# Reading an Antibody Interface, One Mutation at a Time

The starting design is an antibody Fv of 223 residues, modelled against ABC-three component system middle component 1 from Gammaproteobacteria.

Target sequence: MIIDLIHQALASHGFSKVKSNDTTGFYVREKDTAIRFAVLHRLDELMKPGDLNAAINQCAPEEFLTDPAFKKNCDLICIHHLDKLAEFKSHEEQIFEIEEDPHFYKKYVLYYSEAEVKLKPSRS

Starting design: VH: QVQLQESGPGLVKPSETLSLTCTVSGFSVSDDNWHWVRQAPGKGLEWLGVIYASGGTRYNTPFTSRLTISVDTSKNQFSLKLSSVTAADTAVYYCARQRNLVIAHWGQGTLVTVSS VL: EIVLTQSPDFQSVTPKEKVTITCRASQSVSILLHWYQQKPDQSPKLLIKHASTLHSGIPSRFSGSGSGTDFTLTINSLEAEDAATYYCQQSFHLPPTFGQGTKLEIK

The two are predicted to dock like this:
């Protein structure tokens, strides 16, 4: 599964999973005497950034949401499935709207297609 | 350099309210989470509660009916009030600063004795 | 509430020896387990944060390890100034909790 590959990549960069559900995992890493946060989220359907922020915040550990470092040091990595990578054009505006939202999380949308076995960031 | 200093009465009568203030220097009290922790003589550390940068509070379960933590941003201070005290509340009280999911900076502590 | 159980409660130790103190959590706390040193009449001093990261200014003879439920503080080549009480503390779930403490004395 692509989710498992991304989890392994986070682990190889020193992230430990703190909490997860079926779609979302919350991670921490120590770096330079400061903690870094990451969220890995399976984004089955594109949504408005505000709705995405709310969905992530609803399942986040309270200790994350209340720590001042969380607001400044959290990357949200969303994984979005496409039937074909060429379909990115039809979803481009929605994806960029998510990534450009400045609230709560620094957001990345990684999209993939099983037919092409390729994982691509929306921003090259 | 962040410094925390507790202040308040060292002696409080039973049934009265214990009131302490922590003065913060070197950092804004509105930017971090601030904790109160106490230690009865010869005993371990007991977490009392926290006030978050957002202004929200959380208290340890035994204290929810008696404890209030508040902040005064104009004086760069946060405070503890513990009502209806008994001899069991005799302890050294520490204020402490949290960031990065860890409490790293502690005040010197102040002994409060509850006695008639 | 997450209970942290330290072992041993008390240990008398010869200088230069290796000392190991353990902390067991009643449920997983991931890496959000910290170690403090407290000398008589002093406030707690952070030694190890996030299970294994040495806090700034702490001697390298101190180290921490573990994740999940089982954690260890190690003092390699104990020095006389290390006589103190040591506490583990978790910040994974509210309320934050402390272990009961481990007192080290020098023989």
């Amino acid at each position: 599964m692509i989710i498992d590959l991304i989890h392994q990549a986070l682990a190889s960069h020193g992230f430990s999973k703190v909490k997860s559900n079926d779609t979302t995992g919350f991670y921490v890493r120590e770096k330079d005497t400061a903690i870094r946060f990451a969220v890995l989220h399976r984004l089955d359907e594109l949504m408005k950034p505000g709705d995405l922020n709310a969905a992530i915040n609803q399942c986040a550990p309270e200790e994350f949401l209340t720590d001042p470092a969380f607001k400044k040091n959290c990357d949200l990595i969303c994984i979005h499935h496409l039937d074909k990578l060429a379909e990115f054009k039809s979803h481009e505006e929605q994806i960029f709207e998510i990534e450009e939202d400045p609230h709560f999380y620094k957001k990345y949308v990684l999209y993939y297609s099983e037919a092409e076995v390729k994982l691509k960031p929306s921003r090259s | 350099q962040v410094q925390l200093q507790e202040s308040g009465p060292g002696l409080v009568k039973p049934s009265e309210t214990l009131s302490l203030t922590c003065t913060v220097s070197g950092f804004s009290v509105s930017d971090d989470n601030w904790h109160w922790v106490r230690q009865a003589p010869g005993k371990g550390l007991e977490w009392l509660g926290v006030i978050y940068a957002s202004g929200g509070t959380r208290y340890n379960t035994p204290f929810t009916s008696r404890l209030t933590i508040s902040v005064d941003t104009s004086k760069n201070q946060f405070s503890l009030k513990l009502s209806s005290v008994t001899a069991a509340d005799t302890a050294v009280y520490y204020c402490a600063r949290q960031r990065n999911l860890v409490i790293a900076h502690w005040g010197q502590g102040t002994l409060v004795t509850v006695s008639s | 509430e997450i209970v942290l159980t330290q072992s041993p409660d008390f240990q008398s130790v010869t200088p230069k020896e290796k000392v190991t103190i353990t902390c067991r959590a009643s449920q997983s706390v991931s890496i959000l387990l910290h170690w403090y040193q407290q000398k008589p009449d002093q406030s707690p001093k952070l030694l190890i944060k996030h299970a294994s990261t040495l806090h700034s200014g702490i001697p390298s003879r101190f180290s921490g390890s573990g994740s999940g439920t089982d954690f260890t503080l190690t003092i390699n080549s104990l020095e006389a100034e290390d006589a103190a009480t040591y506490y583990c503390q978790q910040s994974f779930h509210l309320p934050p909790t402390f272990g009961q403490g481990t007192k080290l004395e020098i023989k």

Every structure and binding outcome here is computed, and none is measured. Residues are numbered sequentially along each chain, not by an antibody numbering scheme.

The Fv spans two parts of the target. One is a largely helical, acidic stretch bearing Glu62, Glu63, Thr66 and the loop residue Asp67, met by all three heavy-chain binding loops (CDRs) and by CDR-L3. The other is a set of strands, where the light chain covers Ser16, Val18, Val28 and Glu30, and CDR-H3 reaches Ile35 and Phe37. Each mutant is made from the best design so far and compared with it.

## 1. Heavy R58V

After heavy R58V, the binder is predicted to bind more loosely. Heavy Arg58, in CDR-H2, forms a salt bridge with target Glu62, whereas the mutant cannot be placed reliably on the target. Valine is short and uncharged, so losing that ion pair is a plausible cause.

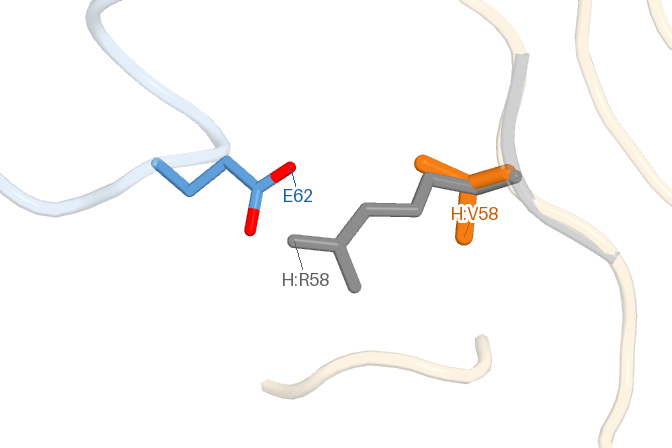
Heavy R58V is overlaid on the earlier pose near target Glu62, with the old side chain gray, the new one orange and the target's residues blue. These views use one predicted model apiece and draw its polar contacts as dashes; a bond that most other predictions lack is treated as absent in the text.

## 2. Heavy D31V

The computed verdict on heavy D31V is reduced binding. Heavy Asp31, in CDR-H1, only grazes target Pro68, yet with valine the model finds no convincing arrangement. So slight a contact does not explain the result.

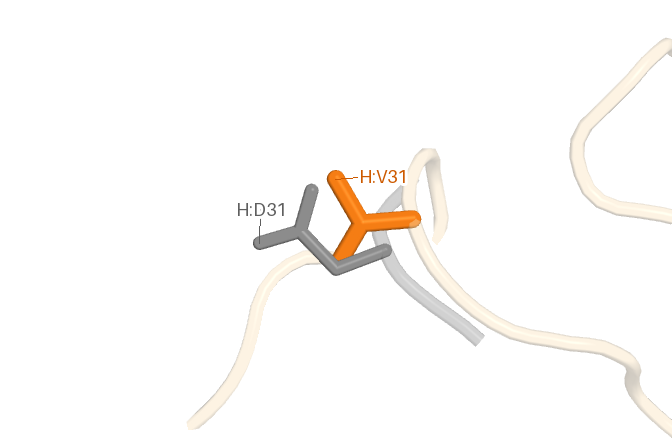
Heavy D31V is shown with no target residue close enough to draw.

## 3. Heavy N100M

Predicted affinity with heavy N100M declines from that of the best design so far. Heavy Asn100, in CDR-H3, rests against target Ile35 and hydrogen-bonds through its backbone to Asp67. The mutant's position is uncertain. Although methionine might seem to suit isoleucine, a long side chain without polar groups may fit this partly polar site poorly.

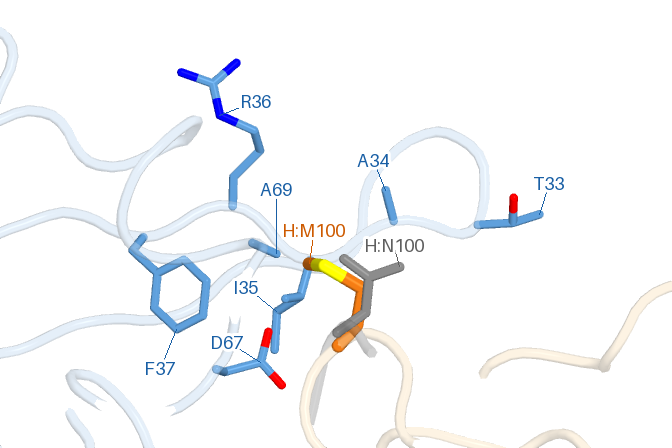
Heavy N100M is overlaid on the earlier pose near target Thr33, Ile35, Phe37 and Asp67.

## 4. Light L94E

The binder bearing light L94E is expected to engage the target less tightly than the best design so far. Light Leu94, in CDR-L3, lies against target Glu62, and its backbone hydrogen-bonds to Glu63. No dependable binding mode emerges for the mutant, probably because the new carboxylate is repelled by these two glutamates.

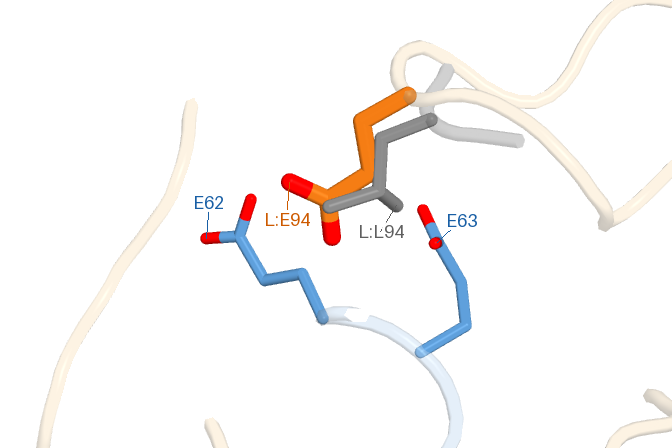
Light L94E is shown beside target Glu62 and Glu63.

## 5. Light L32H

After light L32H, modelled binding is looser. Light Leu32, in CDR-L1, has no consistent target contact, and the mutant has no well-defined placement, so contacts offer no direct explanation. A polar ring may be awkward near the hydrophobic face of the target's strands.

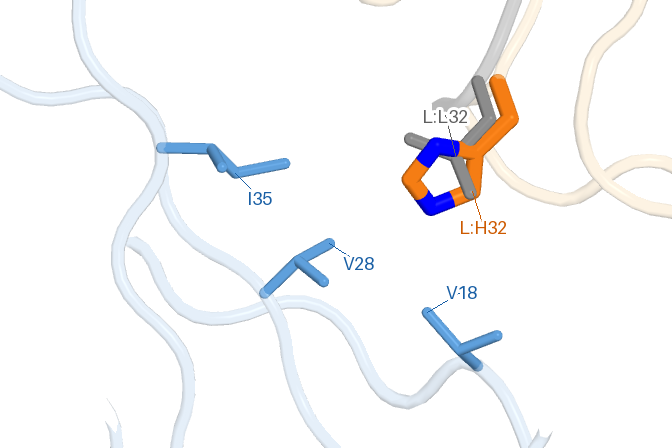
Light L32H is overlaid on the earlier pose near target Val18, Val28 and Ile35.

## 6. Light S30Q

For light S30Q, the prediction is reduced binding. Light Ser30, in CDR-L1, sits against the target's strand residue Val18. With glutamine the docking becomes uncertain, which suggests limited room for a longer side chain.

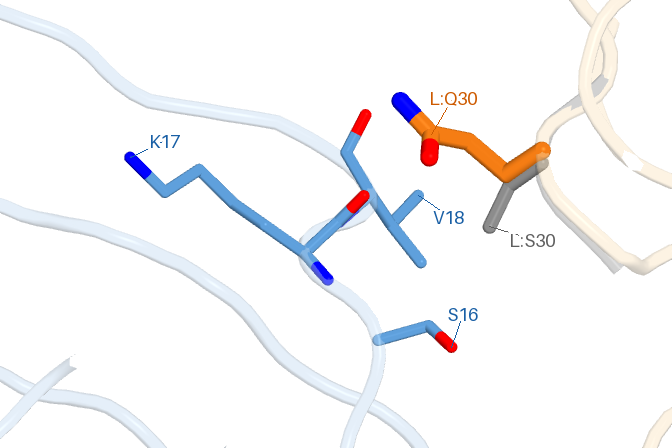
Light S30Q is overlaid on the earlier pose near target Ser16, Lys17 and Val18.

## 7. Light S30M

Computed affinity with light S30M falls below that of the best design so far. The serine beside target Val18 is again replaced, and again no reliable complex results. Since polar glutamine and nonpolar methionine both fare worse, size is a likelier cause than polarity.

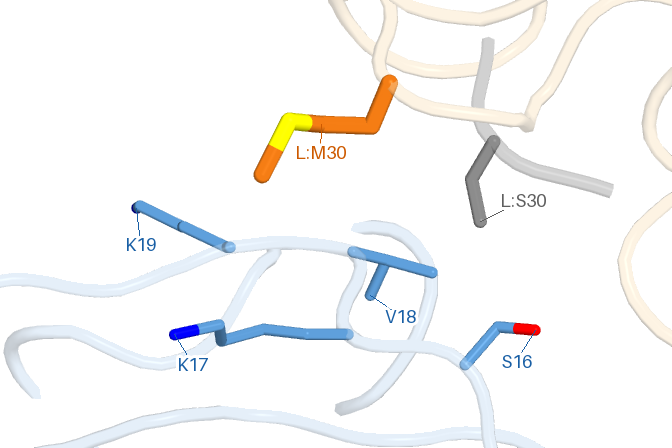
Light S30M is shown beside target Ser16, Lys17, Val18 and Lys19.

## 8. Heavy L101N

The binder bearing heavy L101N is predicted to hold the target less tightly than the best design so far. Heavy Leu101, in CDR-H3, nestles among target Phe37, Glu63, Phe64 and Asp67, with its backbone hydrogen-bonded to Asp67. The mutant settles into no clear position. Asparagine is nearly as large as leucine, but its amide is probably costly to bury beside two aromatic rings.

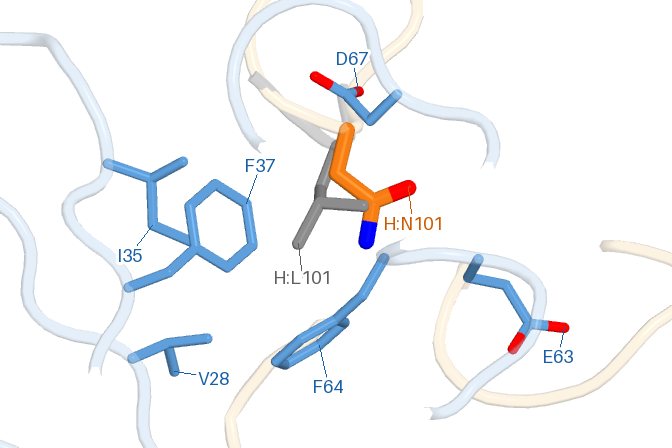
Heavy L101N is overlaid on the earlier pose near target Ile35, Phe37, Glu63, Phe64 and Asp67.

## 9. Heavy Y52S

After heavy Y52S, the binder is expected to bind more loosely. Heavy Tyr52, in CDR-H2, leans on target Thr66, while the mutant's contacts cannot be assigned with confidence. Serine keeps a hydroxyl but presumably cannot replace the ring's reach and surface. The starting design remains the best design so far.

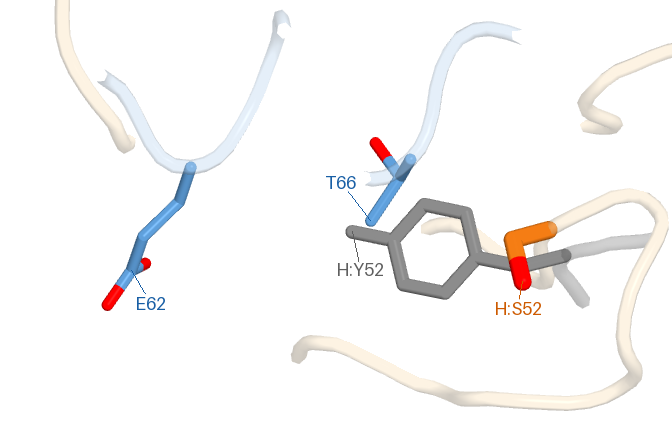
Heavy Y52S is shown beside target Glu62 and Thr66.

## 10. Light S91N

The computed verdict on light S91N is improved binding. Light Ser91, in CDR-L3, scarcely reaches target Glu63; asparagine lies against it and forms a hydrogen bond. The longer side chain probably brings a donor within range of the carboxylate.

Nearby contacts also shift. Light Ser30 gains a hydrogen bond to the backbone of target Val18, light Ile31 exchanges target Val28 for Val18, and light Leu94 loses its backbone hydrogen bond to Glu63. S91N is carried forward.

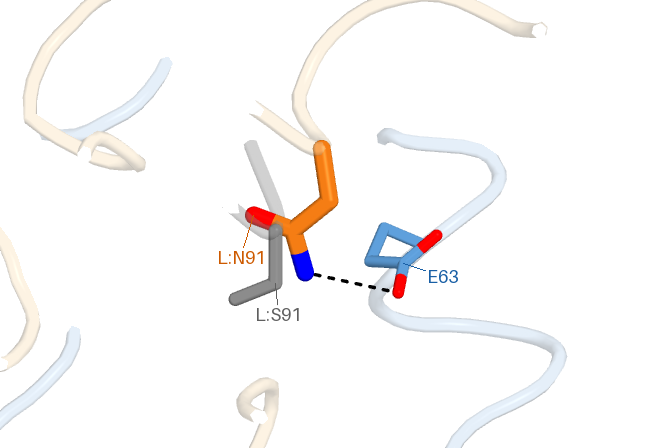
Light S91N is shown beside target Glu63.

## 11. Light L32F

Predicted affinity with light L32F drops far below that of the best design so far. In that design, light Leu32 now touches target Val18 and Glu63, but the mutant has no trustworthy placement. Histidine and phenylalanine both do worse here, suggesting that a rigid ring fits less well than leucine, whatever its polarity.

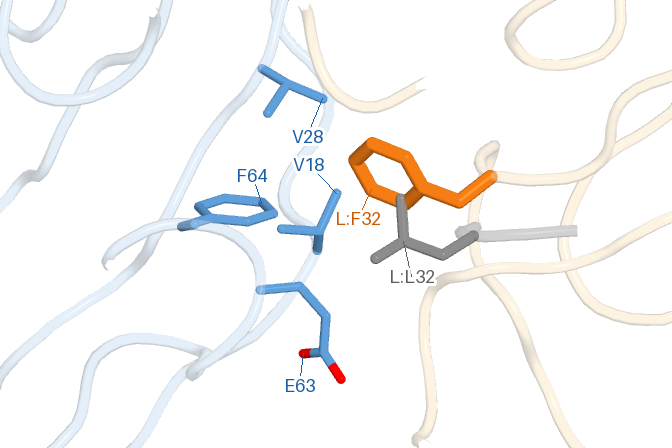
Light L32F is shown beside target Val18, Val28, Glu63 and Phe64.

## 12. Light L94K

The binder bearing light L94K is predicted to engage the target more tightly than the best design so far. Light Leu94 by now only brushes target Glu62, whereas lysine lies along it and forms a salt bridge with Glu63. Heavy Asn100 also gains a hydrogen bond to the backbone of target Thr33. Taken with L94E, this points to charge complementarity with the acidic helix. L94K is kept alongside S91N.

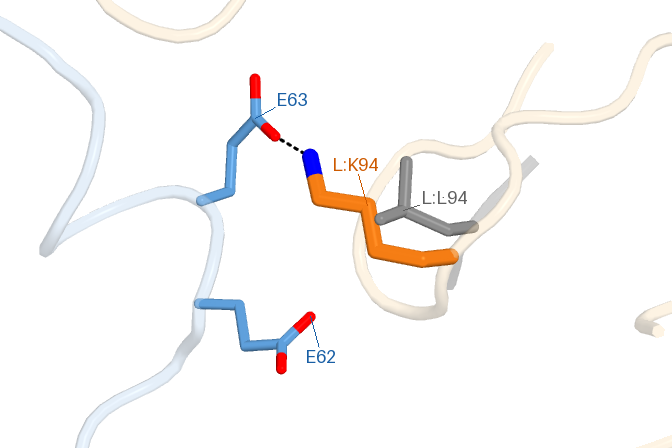
Light L94K is shown beside target Glu62 and Glu63.

## 13. Heavy L101Y

After heavy L101Y, modelled binding is far looser. Heavy Leu101 is surrounded by target Ile35, Phe37, Glu63, Phe64 and Asp67, and with tyrosine no credible complex is found. The bulky ring probably overfills the pocket. Together with L101N, this suggests that the site needs a side chain that is both nonpolar and moderate in size.

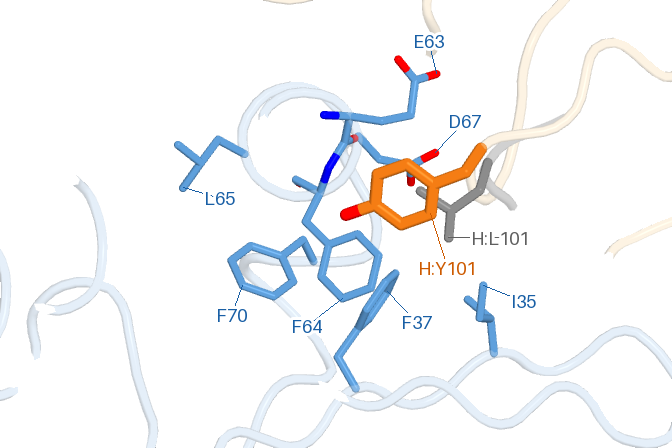
Heavy L101Y is overlaid on the earlier pose near target Ile35, Phe37, Glu63, Phe64 and Asp67.

## 14. Light H50M

For light H50M, the prediction is improved binding. Light His50, in CDR-L2, hydrogen-bonds to target Glu30 in the starting design but makes only marginal contact at this stage. Methionine fits against both Val28 and Glu30. Its flexible, nonpolar chain may cover this strand surface better than a poorly engaged ring. H50M is carried forward.

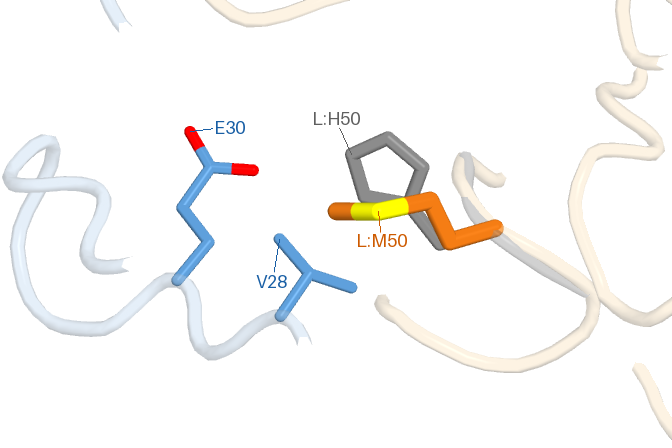
Light H50M is shown beside target Val28 and Glu30.

## 15. Heavy N100H

Computed affinity with heavy N100H is about level with that of the best design so far. Histidine keeps the contact with target Ile35 and replaces asparagine's hydrogen bond to the Thr33 backbone with one to Glu30. The salt bridge from light Lys94 to target Glu63, which comes and goes between models, reappears. One polar contact seems to compensate for another, an exchange methionine could hardly offer. Asn100 stays.

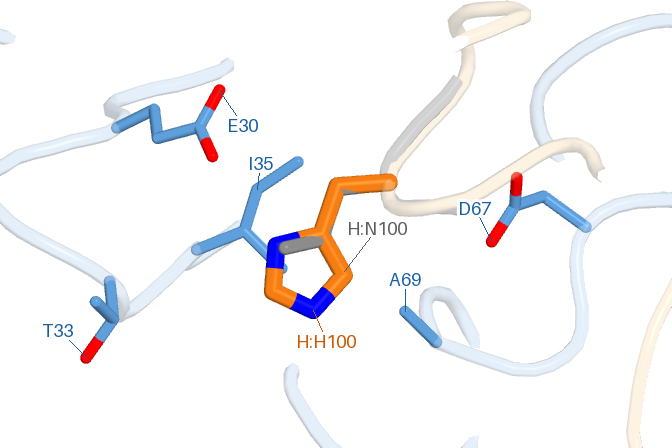
Heavy N100H is shown beside target Glu30, Thr33, Ile35 and Asp67.

## 16. Heavy W34S

The binder bearing heavy W34S is expected to engage the target about as tightly as the best design so far. Neither tryptophan nor serine at this CDR-H1 position makes a lasting target contact, which may be why so large a change matters little. Light Lys94 again pairs with target Glu63, without a clear overall gain. The mutation is not kept.

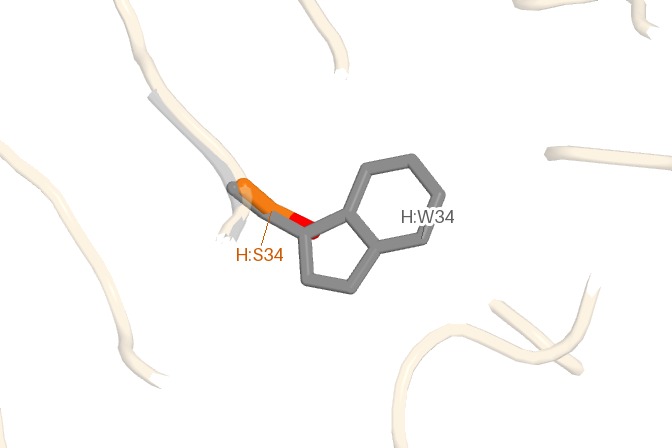
Heavy W34S is shown with no target residue close enough to draw.

## The final design

The best design overall carries light S91N + L94K + H50M and an unchanged heavy chain. Its predicted binding is far better than that of the start, and its interface is modelled with moderate confidence.

Final design: VH: QVQLQESGPGLVKPSETLSLTCTVSGFSVSDDNWHWVRQAPGKGLEWLGVIYASGGTRYNTPFTSRLTISVDTSKNQFSLKLSSVTAADTAVYYCARQRNLVIAHWGQGTLVTVSS VL: EIVLTQSPDFQSVTPKEKVTITCRASQSVSILLHWYQQKPDQSPKLLIKMASTLHSGIPSRFSGSGSGTDFTLTINSLEAEDAATYYCQQNFHKPPTFGQGTKLEIK

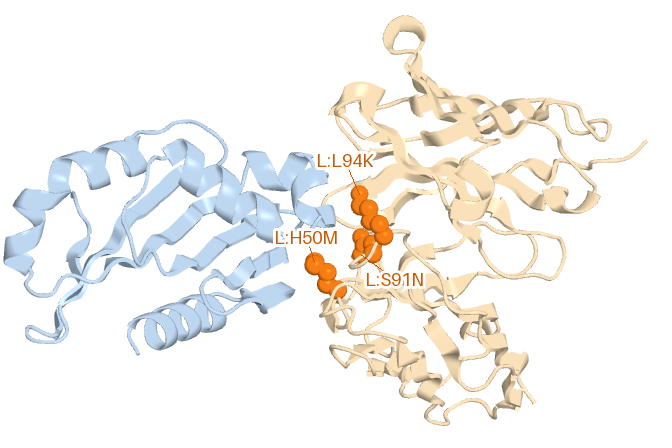
The whole final complex shows the target in pale blue and the binder in pale orange, with side chains that differ from the start as orange spheres.

## What this target wants from a binder

At the center, the predictions favor a medium-sized aliphatic side chain, heavy Leu101, against target Ile35, Phe37 and Phe64. Next to it, heavy position 100 accepts a hydrogen-bonding asparagine or histidine.

Along the acidic stretch, they favor hydrogen-bond donors and positive charge. Light Asn91 and Lys94 lie against target Glu63 and Glu62, respectively, although their polar bonds do not persist in the final model. Heavy Gln98 hydrogen-bonds to target Glu63 and Asp67, while heavy Asn33 and the aromatic Tyr52 hold Thr66. Arginine is preferred to valine at heavy 58, though its salt bridge is also absent from the final model.

Over the strands, they favor close, uncrowded contact: light Met50 on target Val28 and Glu30, with light Lys49 pairing with that glutamate, and a small light Ser30 joining light Ile31, Leu32 and Phe92 around target Val18.

The predictions argue against negative charge at light 94, long side chains at light 30, rings at light 32, and polar or bulky replacements at heavy 101. They also disfavor methionine at heavy 100, serine at heavy 52 and, for reasons the contacts leave open, valine at heavy 31.